# Fitting a helical minibinder to an ArsC family reductase

The site on this ArsC family reductase from Pseudomonadota posed a problem of mixed chemistry. Its helices presented leucines among glutamates, arginines and small polar groups, so a binder had to cover greasy surface without stranding charges away from water.

Target sequence: MHILYGIKNCDAVKKARQWLNQNGIAYRFHDYRTDGLTLEQLSRLEAGLGWNAMLNRNSASWRQLDCEQQTGLTQEKALRLMLNTPTLIKRPLLDTGSKLILGFKADTYKAEL

Starting binder, 88 residues: SSEELRRRMEEIYRDYRKDVLRMAREGGPPEEILARRREFYRRLDEFWKVVKKRKDKRVVDYIFARMLALVREGRKIAEAARARLAAQ

Predicted structure:
């Protein structure tokens, strides 16, 4: 079972869902805002992607952090930020069970799925 | 205290580790390992909800770092136990 993580109203997430539906790929949608994020989920995602790749430095949540929070990041600091504020995590994020795919591009999905 | 919080967290892990190692030794369905891991994570999440509210940020930072290390170790022992059971 594929799990698509994201935010319901994000354009890239909508495009990813559209692509998966059109291609007959079953998935469950996990909304960061309404469903939150557990330590288990965060740990799994970080193990496959690395904390630095997961951080969305273009997000509104990132821009709302103070300067100290944005600089001097370590794995521990980044993971704590993402656990407390999952909207800091890049979206969409597709977990196929065997792969973790960051972002949506139709060519990437076609090649990997 | 930080000592008390550390002890509580390590008890959660010790309970989990004992179960996983016992199951790997005695045999059984590999999916039970995953059930024990889910319970371990659930207990850690509940523990973290309490810890993150404490005012002493040095204690919070320390406990979080230790908790992450245990999550990583817990994943490794579960993977090893499941592999051992699958090879039987």
């Amino acid at each position: 079972m594929h799990i698509l993580y994201g935010i319901k109203n994000c354009d890239a997430v909508k495009k990813a869902r559209q692509w998966l539906n059109q291609n007959g790929i079953a998935y469950r949608f996990h909304d960061y805002r309404t469903d939150g994020l557990t330590l288990e989920q965060l740990s799994r995602l970080e193990a496959g992607l690395g904390w630095n790749a997961m951080l969305n430095r273009n997000s509104a949540s990132w821009r709302q952090l103070d300067c100290e929070q944005q600089t001097g990041l370590t794995q521990e600091k980044a993971l704590r930020l993402m656990l407390n504020t999952p909207t800091l995590i890049k979206r969409p994020l597709l977990d196929t069970g065997s792969k973790l795919i960051l972002g949506f591009k139709a060519d990437t999905y076609k090649a990997e799925l | 205290s930080s000592e008390e919080l550390r002890r509580r967290m390590e008890e959660i892990y010790r309970d989990y580790r004992k179960d996983v190692l016992r199951m790997a030794r005695e045999g059984g369905p590999p999916e039970e390992i995953l059930a024990r891991r889910r319970e371990f994570y659930r207990r850690l999440d509940e523990f973290w909800k309490v810890v993150k509210k404490r005012k002493d940020k040095r204690v919070v930072d320390y406990i979080f770092a230790r908790m992450l290390a245990l999550v990583r170790e817990g994943r490794k022992i579960a993977e090893a136990a499941r592999a051992r059971l699958a090879a039987q």

All structures and binding outcomes here were predicted by computer, and none was measured. Each step applied a few swaps to the reference, meaning the best binder up to that point.

## Step 1: D45W/F64L

On binder helix 2, D45 hydrogen-bonded to the backbone of target L39, while F64 on helix 3 lay against target E76, L79 and R80. The prediction for D45W/F64L: probably a far worse binder. No reliable pose emerged, and the swaps were dropped. Added bulk at 45 or the lost ring at 64 could each have spoiled the fit.

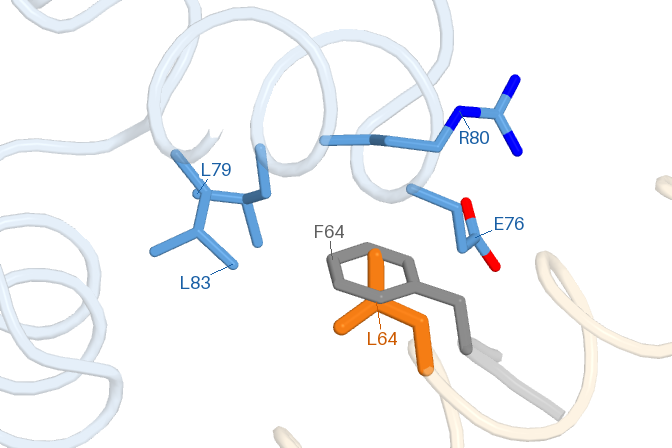
F64L, with the old side chain gray, the new one orange, and target E76, L79, R80 and L83 blue. These views use one predicted model apiece and draw its polar contacts as dashes; some don't hold up in repeat predictions, and the text doesn't count them.

## Step 2: D61N/L68N/R75A

Binder D61 formed a salt bridge with target R80, L68 rested on target E76 and L79, and R75 hydrogen-bonded to target S43. Binding-wise, the variant was predicted to be impaired, and it was set aside. Its placement was uncertain, though an amide at 68 would plausibly cover a target leucine poorly.

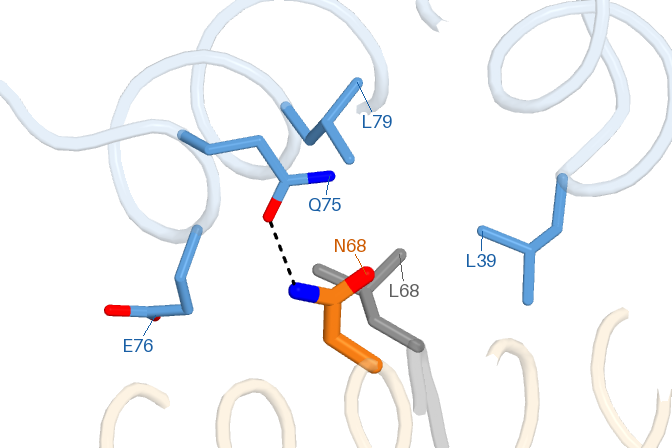
L68N beside target L39, Q75, E76 and L79.

## Step 3: R38Y/D45Q

Binder R38 had no lasting contact, and D45 held the backbone of target L39. With R38Y/D45Q, the modelled binder appeared to bind about as tightly, so the reference stayed. Y38 remained free, and Q45 only grazed target L37, T38, L39 and L83. Gains elsewhere, including a salt bridge from binder R37 to target E40, may have offset the lost hydrogen bond.

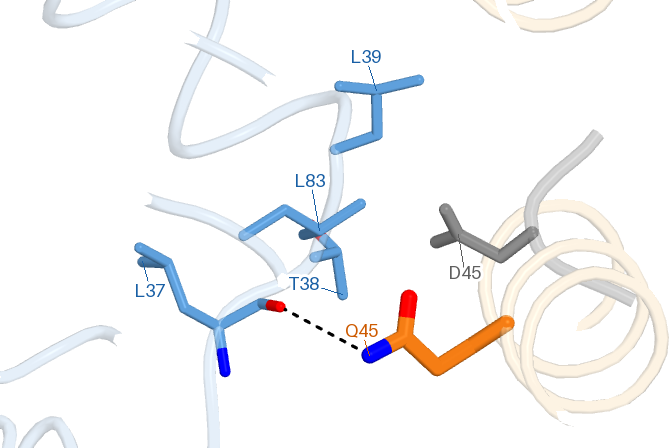
D45Q near target L37, T38, L39 and L83.

## Step 4: Y41I/F64I/M67R

Binder Y41 leaned on target E40, F64 on the patch around target L79, and M67 on target L39. The computed verdict: probably a much worse binder. It had no dependable pose and was discarded. A charge beside target L39 and a smaller residue at 64 were both reasonable suspects.

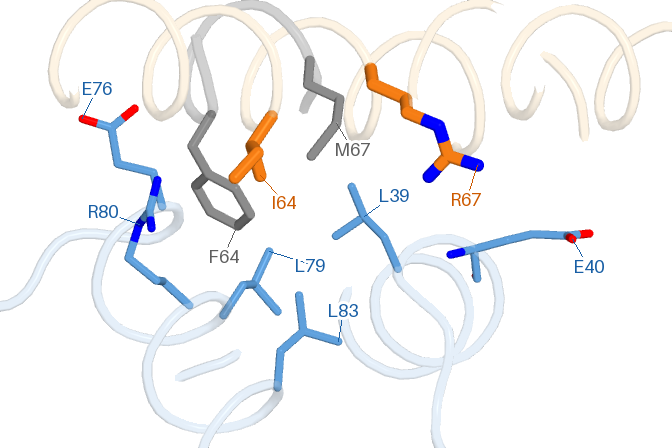
F64I and M67R with target L39, E40, E76, L79, R80 and L83.

## Step 5: W48Y/D61S/R72Q

Binder W48 covered target R80 and L83, D61 paired with target R80, and R72 hydrogen-bonded to target Q75. In predicted binding, this variant was improved, and it became the reference.

Y48 stayed on target L83 and hydrogen-bonded to target N84, S61 hydrogen-bonded to target E76, and Q72 just brushed target Q75. Tyrosine probably suited a spot where a leucine adjoined an amide, and serine removed a negative charge near target E76. This step alone could not divide the credit.

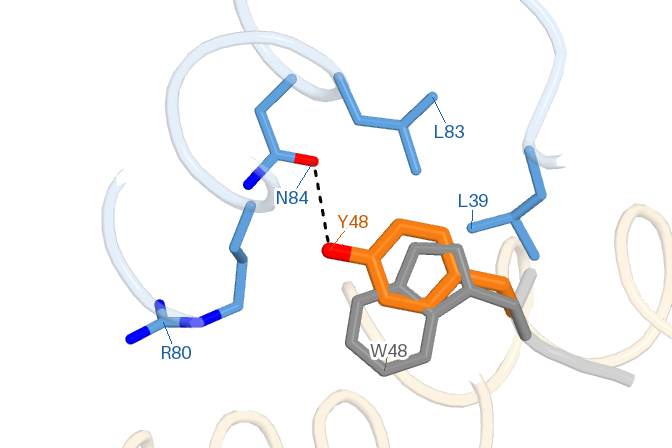
W48Y among target L39, R80, L83 and N84.

## Step 6: D45T/F64D/V71T

Binder F64 now sat among target L39, E76, L79, R80 and L83, while D45 met target T38 and L39, and V71 skimmed target S43. With D45T/F64D/V71T, the binder was expected to bind far less tightly, and the reference stood. No convincing complex formed, likely because burying a carboxylate among leucines is costly.

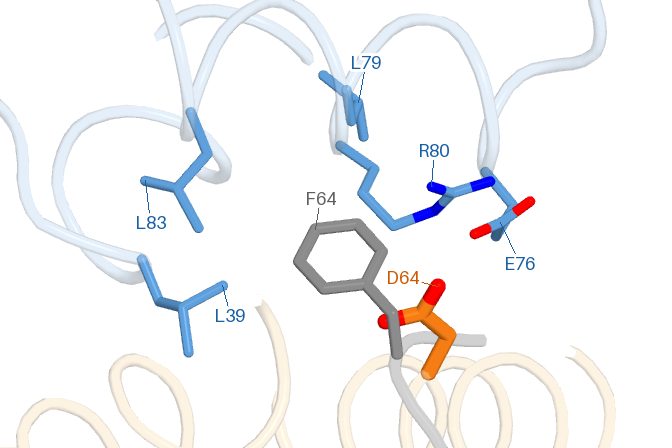
F64D, laid onto the earlier design's pose, with target L39, E76, L79, R80 and L83.

## Step 7: Y48W/V59L/S61D

Binder Y48 engaged target L83 and N84, S61 bonded to target E76, and V59 had no regular partner. The prediction here: probably a worse binder, so nothing was kept. D61 regained the bridge to target R80, but W48 scarcely reached target R80 and L83, and binder D45 lost its backbone bond. The bridge apparently did not repay the lost hydrogen bonds.

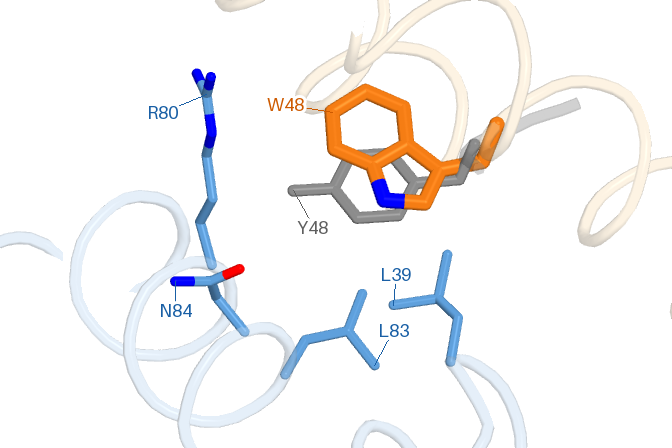
Y48W facing target L39, R80, L83 and N84.

## Step 8: D45Y/F64R/L68M

Binder D45 lay by target T38 and L39, F64 spanned the target's leucines, and L68 touched target E76 and L79. Binding-wise, the variant was computed to be severely impaired. It could not be placed reliably and was dropped. Arginine at 64 presumably put charge where a nonpolar ring had fitted, although the other swaps may have contributed.

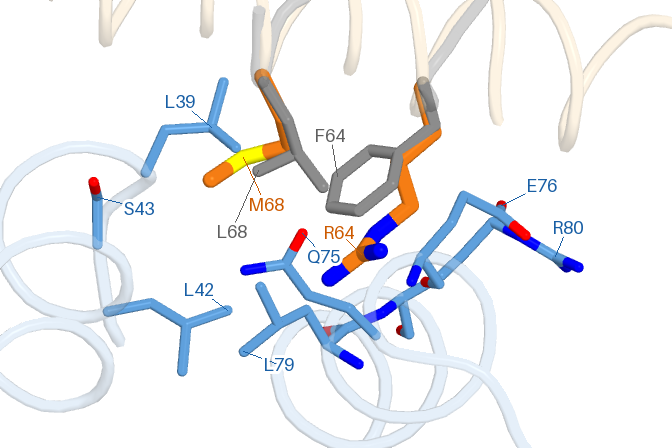
F64R and L68M, overlaid on the earlier design's pose, with target L39, L42, S43, Q75, E76, L79 and R80.

## Step 9: Y48I/R75L

Binder Y48 covered target L83 and bonded to target N84, while R75 bonded to target S43. With Y48I/R75L, the modelled binder appeared to bind much less tightly and was rejected. There was no trustworthy pose to inspect, but neither aliphatic side chain could have supplied those hydrogen bonds.

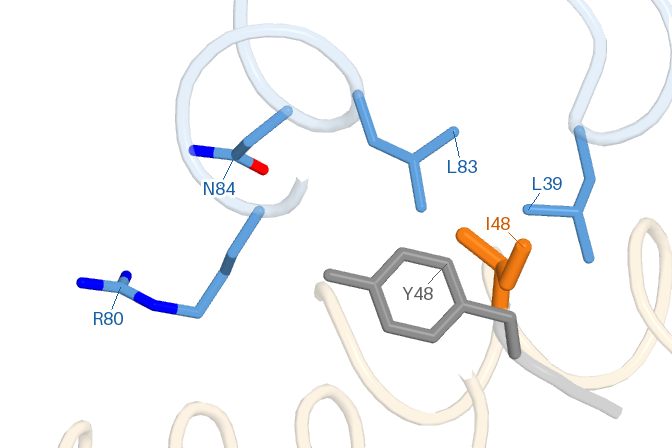
Y48I beside target L39, R80, L83 and N84.

## Step 10: A24V/Y41W/I77V

Binder Y41 rested on target E40, whereas A24 and I77 made no consistent contact. The computed verdict: probably a worse binder, leaving the reference in place. W41 spread across target L39, E40 and S43, so the contacts did not explain the decline. The other swaps might have disturbed the binder's own packing.

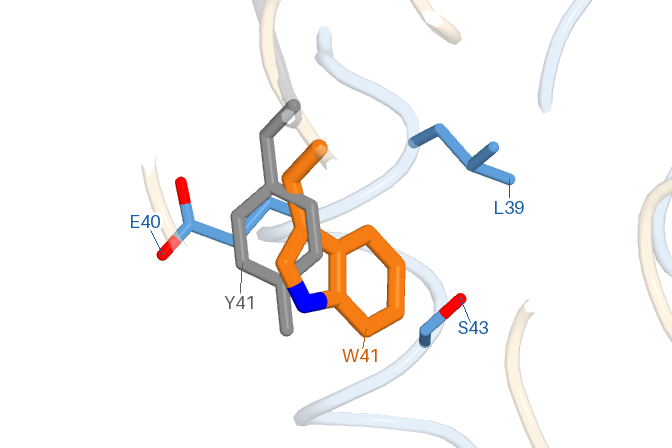
Y41W against target L39, E40 and S43.

## Step 11: R38E/Y41I/A65S

Binder R38 had no stable partner, Y41 touched target E40, and A65 touched target E76. Predicted binding was improved, and this variant became the reference. I41 and S65 kept the same partners and E38 found none, leaving no evident structural cause. An effect of the charge reversal within the binder was one possibility.

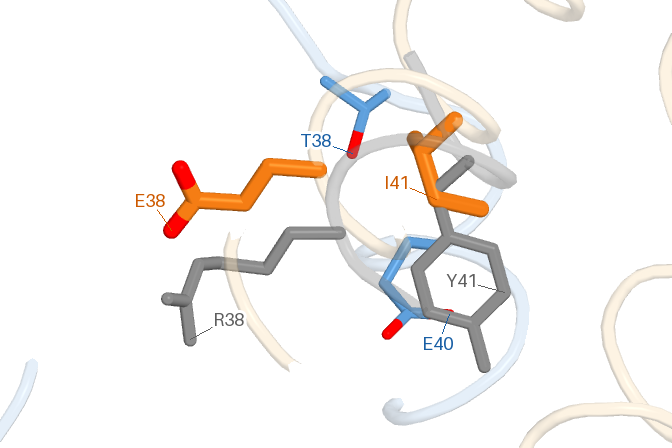
Y41I and R38E near target T38 and E40.

## Step 12: Y48F/F64L/L68K

Binder Y48 contacted target R80, L83 and N84, F64 covered the leucine patch, and L68 lay on target L39 and L79. With these swaps, the binder was predicted to bind far less tightly, and none was retained. The pose was unresolved. Losing a hydroxyl, shrinking residue 64 and bringing lysine against leucines could all have hurt.

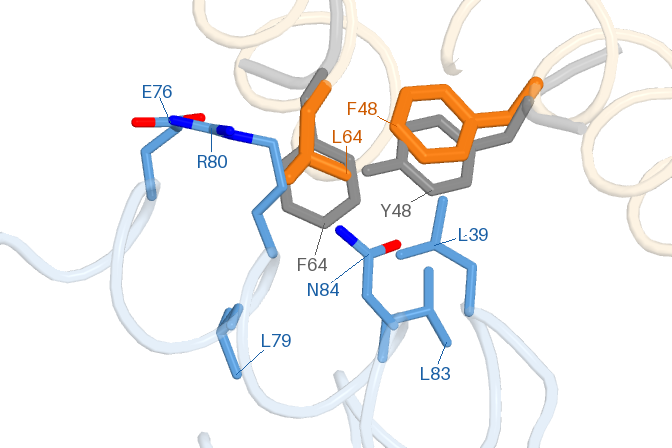
F64L and Y48F, laid onto the earlier design's pose, with target L39, E76, L79, R80, L83 and N84.

## Step 13: Y48W/V60I/S61D

Binder Y48 and S61 hydrogen-bonded to target N84 and E76 respectively, and V60 grazed target R80. The prediction for this set: probably a worse binder, and it was not kept. W48 touched only target L83, I60 had no steady contact, and D61 bridged to target R80. The resemblance to step 7 implicated the shared swaps at 48 and 61.

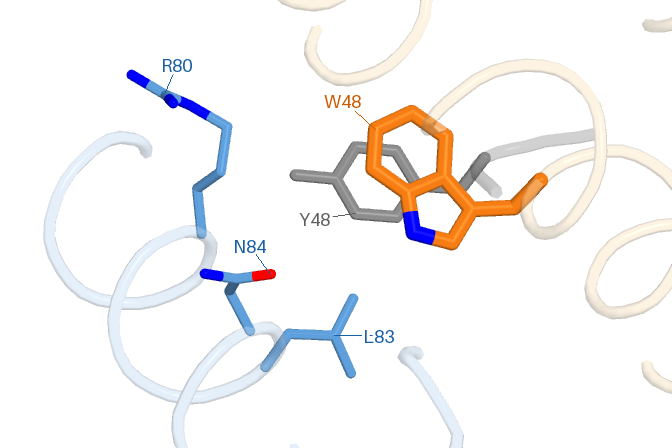
Y48W with target R80, L83 and N84.

## Step 14: D45E/S61D

Binder D45 touched target T38 and bonded to the backbone of target L39, and S61 bonded to target E76. Binding-wise, the variant was impaired in the prediction, so the reference held. E45 kept only target T38, while D61 again paired with target R80, which binder Y48 no longer touched. Aspartate at 61 looked unhelpful even with tyrosine at 48, though D45E clouded that inference.

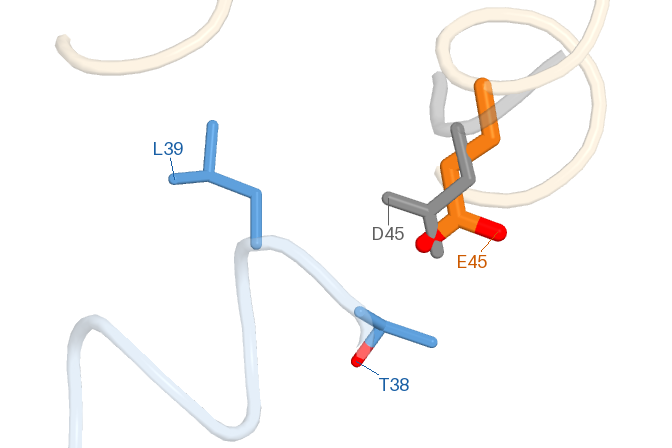
D45E next to target T38 and L39.

## Step 15: I41Y/V59A

Binder I41 sat on target E40, and V59 made no persistent contact. With I41Y/V59A, the modelled binder appeared to bind more tightly and became the reference.

Y41 still met target E40, and A59 stayed off the target. Elsewhere, binder K57 gained a salt bridge to target E68, Y48 settled against target N84, and L68 reached target Q75. Binder R37 lost its bridge to target E40, and D45 its backbone bond. A small shift of the whole interface seemed likely, but could not be assigned to either swap.

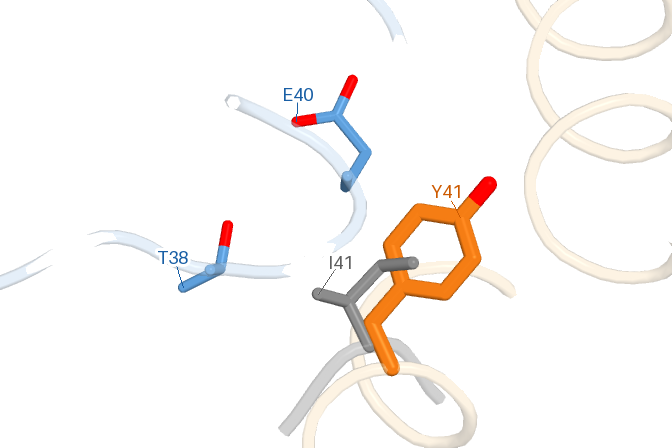
I41Y beside target T38 and E40.

## Step 16: Y16F/Y48W

Binder Y16, on helix 1, had no steady target contact, while Y48 engaged target L83 and N84. The computed verdict: probably a worse binder, and the swaps were dropped. W48 lay on target R80 and L83 without bonding to N84. Binder D45 recovered its backbone bond, but R75 lost its bond to target S43. This was the cleanest case for tyrosine at 48, although Y16F might have mattered too.

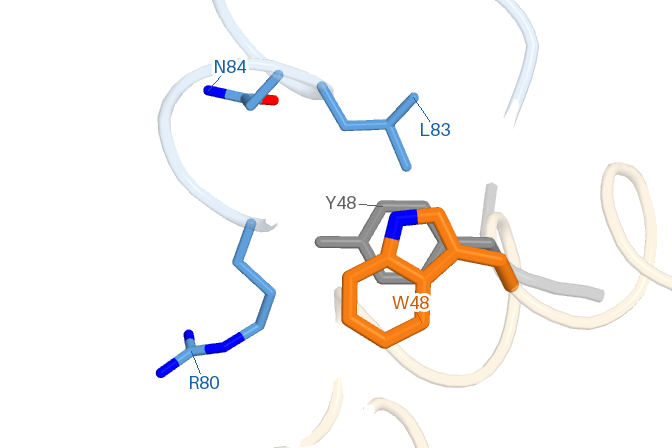
Y48W alongside target R80, L83 and N84.

## Step 17: Y48E/S61H/F64T

Binder Y48 held target L83 and N84, S61 bonded to target E76, and F64 covered the target's leucines. In predicted binding, the variant was greatly impaired, and it was discarded. No credible pose remained, plausibly because removing both rings stripped away much of the nonpolar contact.

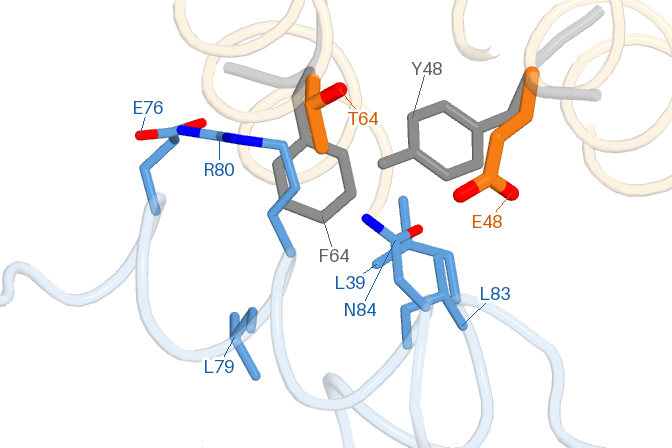
F64T and Y48E, overlaid on the earlier design's pose, with target L39, E76, L79, R80, L83 and N84.

## The final design: R38E/W48Y/V59A/D61S/A65S/R72Q

The best design came from step 15. It had a confidently modelled interface and was predicted to bind far better than the start.

Final sequence: SSEELRRRMEEIYRDYRKDVLRMAREGGPPEEILARREEFYRRLDEFYKVVKKRKDKRAVSYIFSRMLALVQEGRKIAEAARARLAAQ

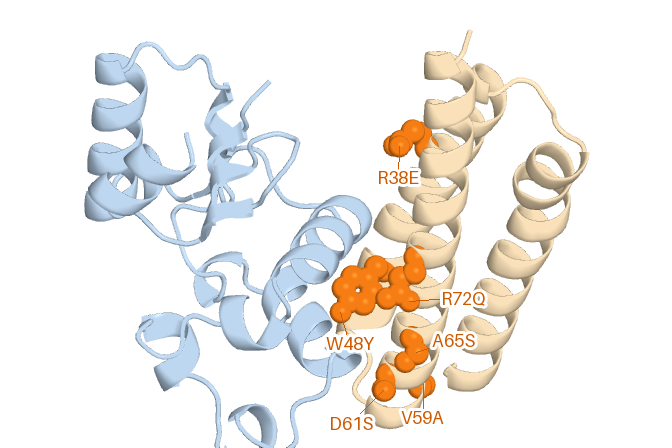
The final complex, with the target pale blue, the binder pale orange and side chains that differ from the start as orange spheres.

## What this target wanted

The predictions favored a nonpolar center on binder helix 3. F64 lay among target L39, E76, L79, R80 and L83, supported by M67 and V71 on target L39 and by L68 on target L79. Every variant that replaced F64 fared far worse, though each carried other swaps.

Around that center, they favored tyrosine at 48, to cover target L83 and hydrogen-bond to target N84, and a small neutral hydroxyl at 61 for target E76. The rim was completed by binder Y41 on target E40, D45 on target T38, K57 paired with target E68, and R75 bonded to target S43.

The predictions went against variants that put charged or polar groups into the center, or that restored tryptophan at 48 or aspartate at 61. Neither a larger ring nor an added salt bridge guaranteed better predicted binding.